An aspartate near the end of the target chain stood out in this site, because much of the starting nanobody's CDR2 gathered around it. The target was a SnoaL-like protein from Edaphobacter. All structures were models, and whether a mutation strengthened, weakened or preserved binding was decided by computation, not measurement.

Target sequence: MLTNLLIIPTVKAAVEALQNVDRDAWNRLFTPKAVLYDDGSPRDLKRFTQESFGRERFICIDRVANNGFYIEGDFRSDESGTFRAYFNFELNDSGRIVRLDIGKVEDVA

Starting nanobody: QVQLVESGGGLVQAGGSLRLSCAASGRIVSILVFGWFRQAPGKERESVAAISRSGGSTHYADSVKGRFTISRDNSKNTVYLQMNSLKPEDTAVYYCAAGFSLKALLTGGVGYWGQGTQVTVSS

That aspartate was the target's D107. Numbering runs sequentially along each chain, without an antibody scheme. Each mutant was built on and compared with the working design, the best so far, and its mutations were dropped unless stated otherwise.

## Mutant 1: G109->P

The binder's G109, in CDR3, shared a backbone hydrogen bond with the target's G40. With G109->P, predicted binding was indistinguishable from the working design's. Proline, which has no backbone NH, lost that bond but rested against the target's Y37, perhaps an even trade.

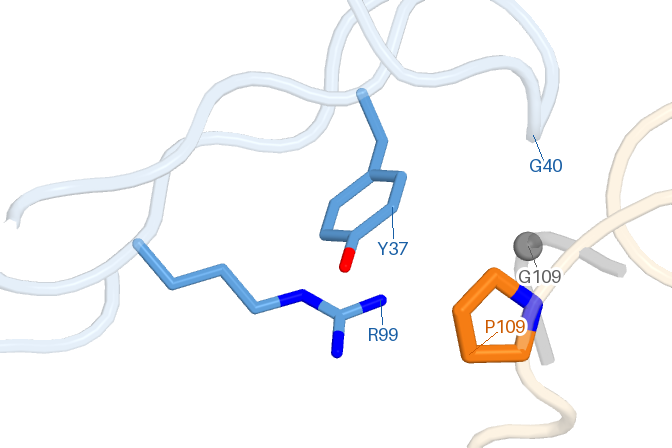
G109->P near the target's Y37, G40 and R99, with the old side chain gray, the new one orange and target residues blue. Each close-up shows one of several predicted models, with close polar atoms joined by dashes; some don't hold up in repeat predictions, and the text doesn't count them.

## Mutant 2: F100->H and L102->K

In CDR3, F100 nestled among the target's Y70, Y86, N88 and D101, while L102 made a backbone hydrogen bond with the target's E106. With both replaced, predicted binding went down. No reliable pose emerged. A smaller, more polar ring may have suited the tyrosines poorly, but neither mutation could be blamed alone.

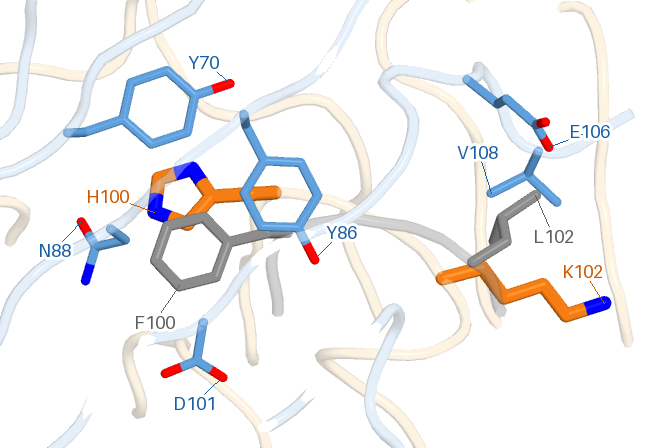
F100->H and L102->K with the target's Y70, Y86, N88, D101, E106 and V108.

## Mutant 3: S52->R and G108->S

The binder's S52, in CDR2, lay against the target's D107 and hydrogen-bonded to it, while its G108 only grazed the target's G40. The computed result of this pair was a loss in binding. The pose was uncertain. Arginine may have been too bulky, though the two effects could not be separated.

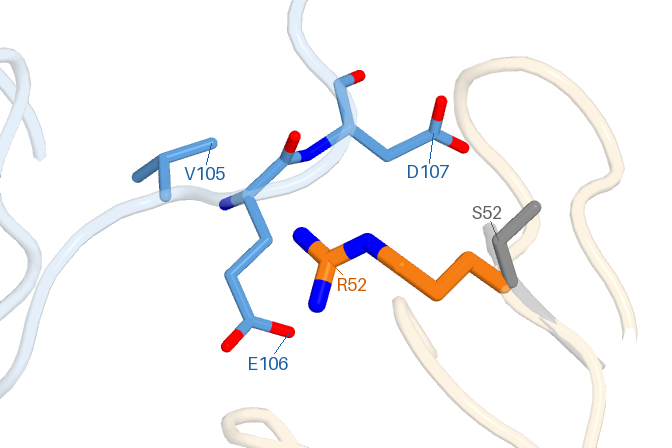
S52->R, laid onto the earlier design's pose, beside the target's V105, E106 and D107.

## Mutant 4: S52->T

The same serine beside the target's D107 now changed alone. Against the working design, S52->T was predicted to bind less well. The model gave no dependable pose. Threonine keeps the hydroxyl and adds only a methyl, which suggested very little spare room.

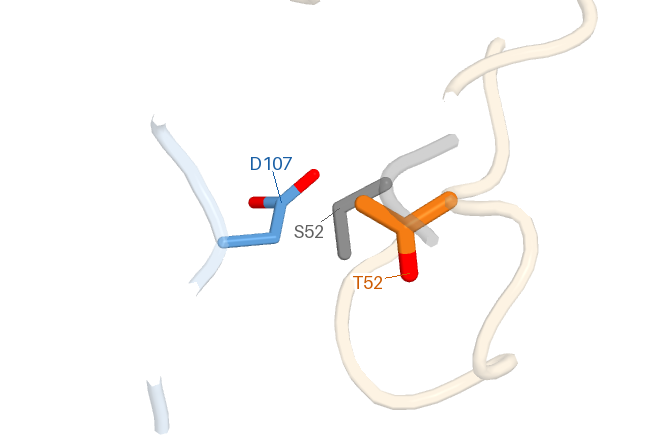
S52->T next to the target's D107.

## Mutant 5: V110->S

The binder's V110, in CDR3, just brushed the target's R99. With V110->S, predicted binding rose, and this became the working design. Serine lay against the target's Y37 and made a backbone hydrogen bond with R99, while the binder's T107 gained contact with the target's G40. A small polar side chain probably let the loop settle closer.

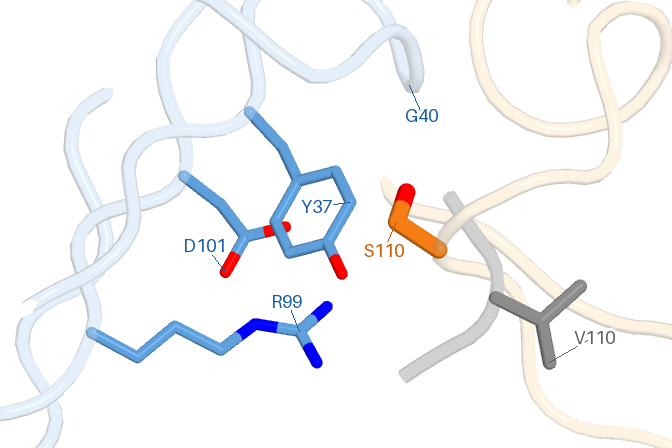
V110->S among the target's Y37, G40, R99 and D101.

## Mutant 6: F100->Y and T107->I

The binder's F100 sat against the target's Y70, Y86, N88 and D101, and its T107 touched the target's G40. The pair brought a large loss in computed binding. No credible pose was found. Either the hydroxyl added at 100 or the one removed at 107 could have been responsible.

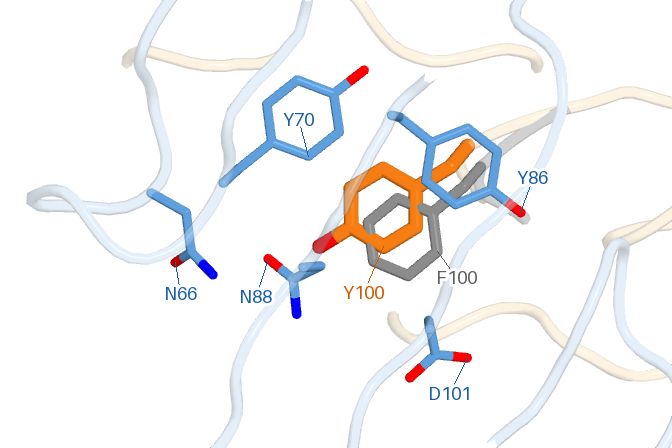
F100->Y with the target's N66, Y70, Y86, N88 and D101.

## Mutant 7: L102->G

The binder's L102 held the target's E106 through a backbone hydrogen bond. The L102->G mutant was predicted to bind better than the working design, and replaced it. Glycine kept a backbone bond to E106. The binder's A50 and H59 reached the target's V108 and A109, respectively, and its S110 gained a backbone bond with the target's G40. Removing the leucine plausibly made room for the target's tail.

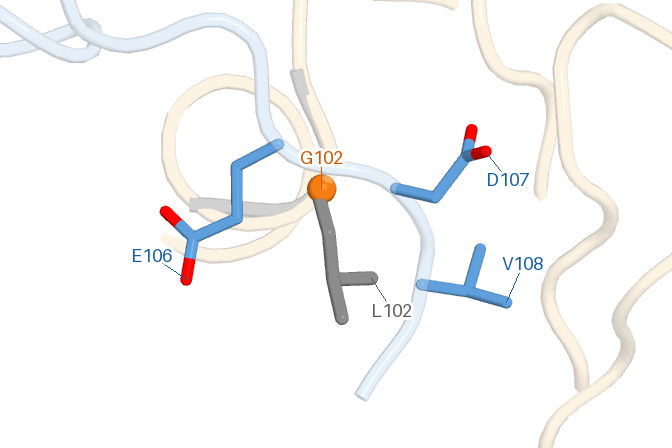
L102->G alongside the target's E106, D107 and V108.

## Mutant 8: T107->R

The binder's T107 hydrogen-bonded to the backbone of the target's D39 and leaned on its G40 and S41. After T107->R, predicted binding fell. Arginine formed a salt bridge with D39 but gave up threonine's contacts. An exposed charge pair was apparently worth less than a close fit to this loop.

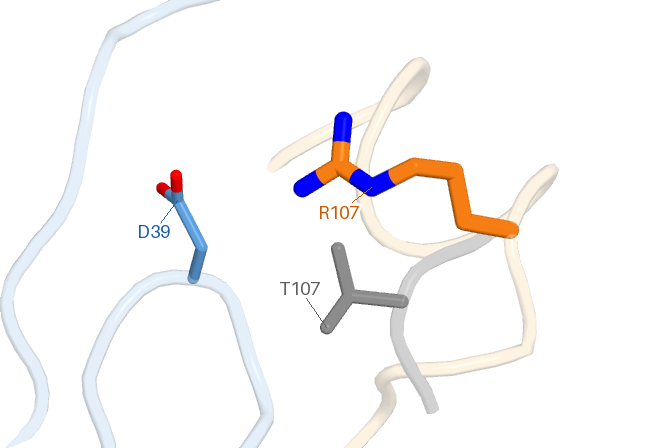
T107->R near the target's D39, with the old binder laid onto the new pose.

## Mutant 9: S101->T

The binder's S101, in CDR3, rested on the target's E106. For S101->T, the computed outcome was weaker binding. Threonine touched the target's Y86 instead. The binder's G102 lost its bond to E106, and its A50 and H59 lost the tail, probably outweighing new CDR2 hydrogen bonds to the target's D107.

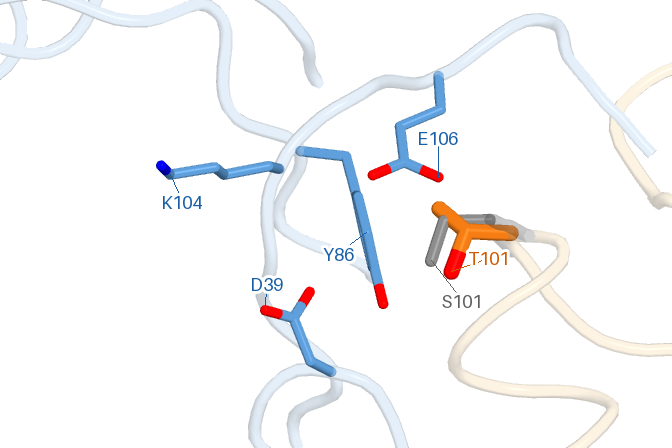
S101->T amid the target's D39, Y86, K104 and E106.

## Mutant 10: S110->L

The binder's S110 touched the target's Y37 and G40, with backbone hydrogen bonds to G40 and R99. Set against the working design, S110->L was inferior in predicted binding. Leucine kept Y37 and R99 but lost G40, and the binder's K103 lost its salt bridge to the target's D39. The extra bulk may have displaced the loop.

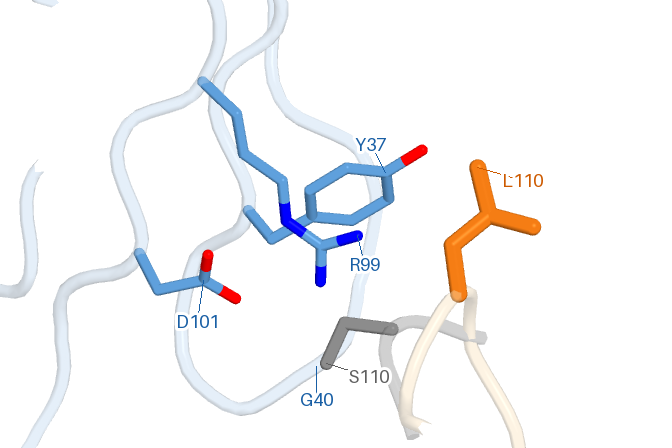
S110->L with the target's Y37, G40, R99 and D101.

## Mutant 11: S110->Y

Tyrosine next replaced that serine beside the target's Y37, G40 and R99. Predicted binding dropped sharply. Tyrosine merely skimmed G40, and several binder contacts with the target's tail vanished. The ring was probably too large for the space.

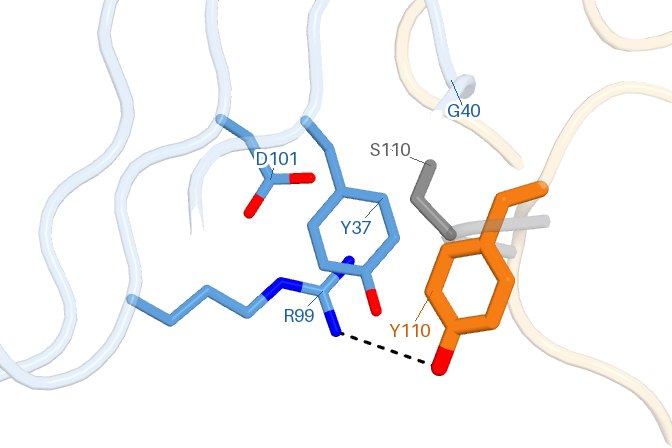
S110->Y near the target's Y37, G40, R99 and D101.

## Mutant 12: S110->I

Isoleucine then took the serine's place among the same target residues. The result was a computed loss relative to the working design. Isoleucine touched Y37 and G40 but made neither backbone bond. Like the original valine, it is branched near the backbone, which may have hindered a close approach.

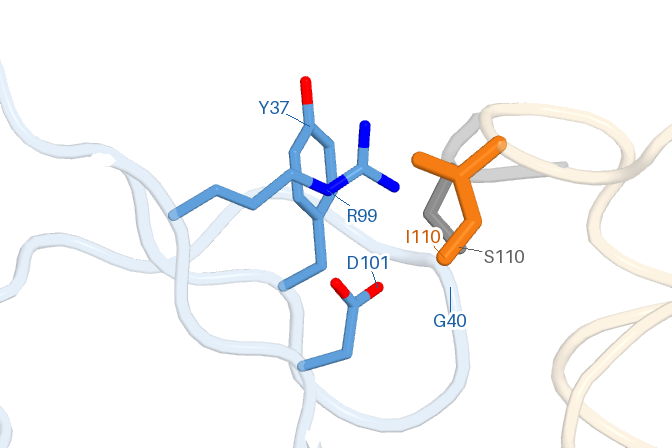
S110->I beside the target's Y37, G40, R99 and D101.

## Mutant 13: S52->K

In the working design, the binder's S52 still lay against the target's D107. The S52->K mutant was predicted to bind far more weakly. No trustworthy pose resulted. Lysine complements aspartate in charge, but as with threonine and arginine, size seemed the likelier problem.

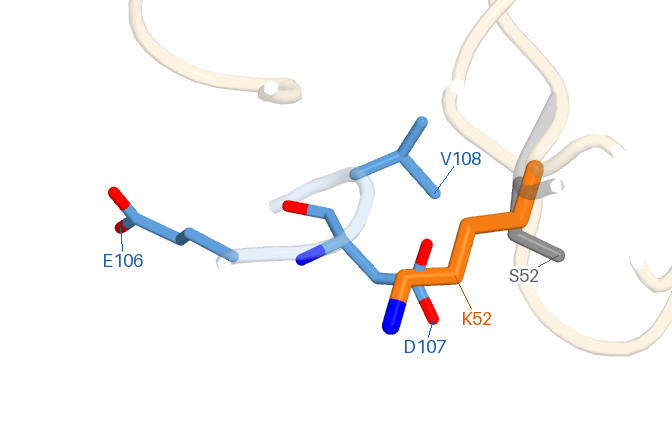
S52->K, laid onto the earlier design's pose, by the target's E106, D107 and V108.

## Mutant 14: F100->I

The binder's F100, cradled by the target's Y70, Y86, N88 and D101, now changed alone. With F100->I, predicted binding fell steeply. The pose could not be placed with confidence. Hydrophobicity alone seemed insufficient, and together with the histidine and tyrosine mutants, this suggested a preference for a flat, nonpolar ring.

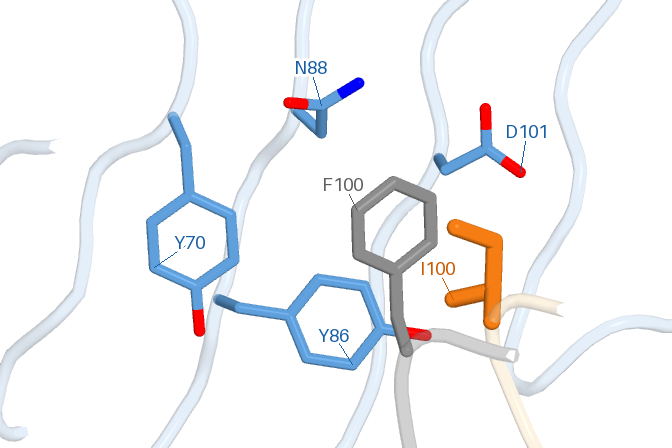
F100->I among the target's Y70, Y86, N88 and D101.

## Mutant 15: S110->D

The binder's S110, backbone-bonded to the target's G40 and R99, became aspartate. The computed result was again a loss in binding. Aspartate formed a salt bridge with R99 but surrendered serine's contacts, and the binder's R53 lost its links to the target's Y70 and E72. Every alternative tried at 110 was larger than serine, so fit probably mattered more than charge.

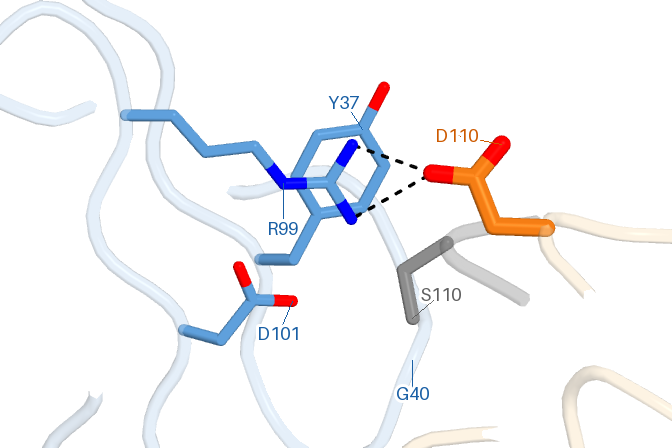
S110->D with the target's Y37, G40, R99 and D101.

## Mutant 16: L32->Y and S101->T

The binder's L32, in CDR1, had no lasting contact with the target, and its S101 rested on the target's E106. The double mutant surpassed the working design in predicted binding, and both mutations were kept. T101 touched the target's Y86 and now hydrogen-bonded to its D39, while the binder's S30 and S52 gained hydrogen bonds to the target's R63 and D107, respectively.

Since S101->T alone had fared worse, Y32 evidently mattered, by itself or together with T101. It made no steady target contact either, so contacts did not explain its role. It may have shaped the neighboring loops.

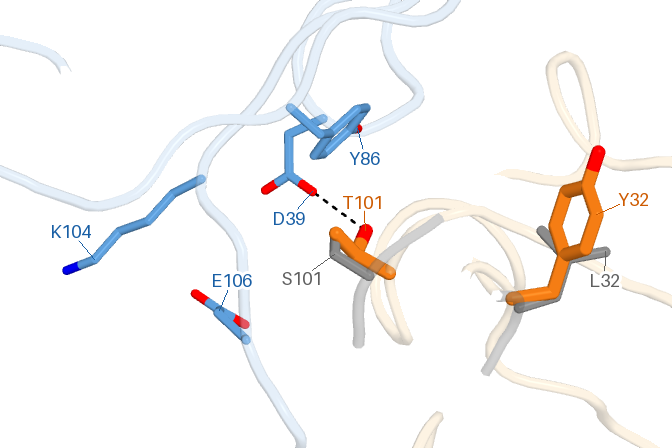
S101->T and L32->Y, with the target's D39, Y86, K104 and E106.

## What the target wanted

The best design carried L32->Y, S101->T, L102->G and V110->S, and was predicted to bind far better than the start, with a confidently modelled interface.

Final nanobody: QVQLVESGGGLVQAGGSLRLSCAASGRIVSIYVFGWFRQAPGKERESVAAISRSGGSTHYADSVKGRFTISRDNSKNTVYLQMNSLKPEDTAVYYCAAGFTGKALLTGGSGYWGQGTQVTVSS

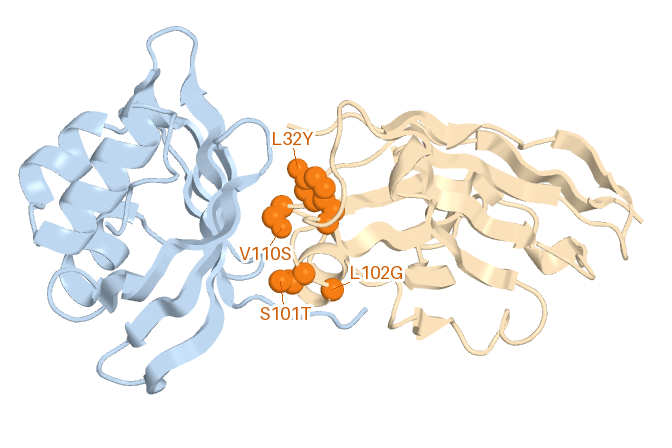
The final complex, with the target pale blue, the binder pale orange and the side chains that differ from the start as orange spheres.

The predictions favored phenylalanine at binder position 100, against the target's Y70, Y86, N88 and D101, and otherwise mostly small residues: serine at 52 beside the target's D107, glycine at 102 near its tail, threonine at 107 on its D39–S41 loop, and serine at 110 by its Y37, G40 and R99. Threonine at 101 was favored only alongside tyrosine at 32. The binder's R53 and K103, never mutated, supplied salt bridges to the target's E72 and D39.

The predictions argued against replacing the binder's F100, enlarging positions 52 or 110, and trading a close fit to the target's backbone for a new salt bridge.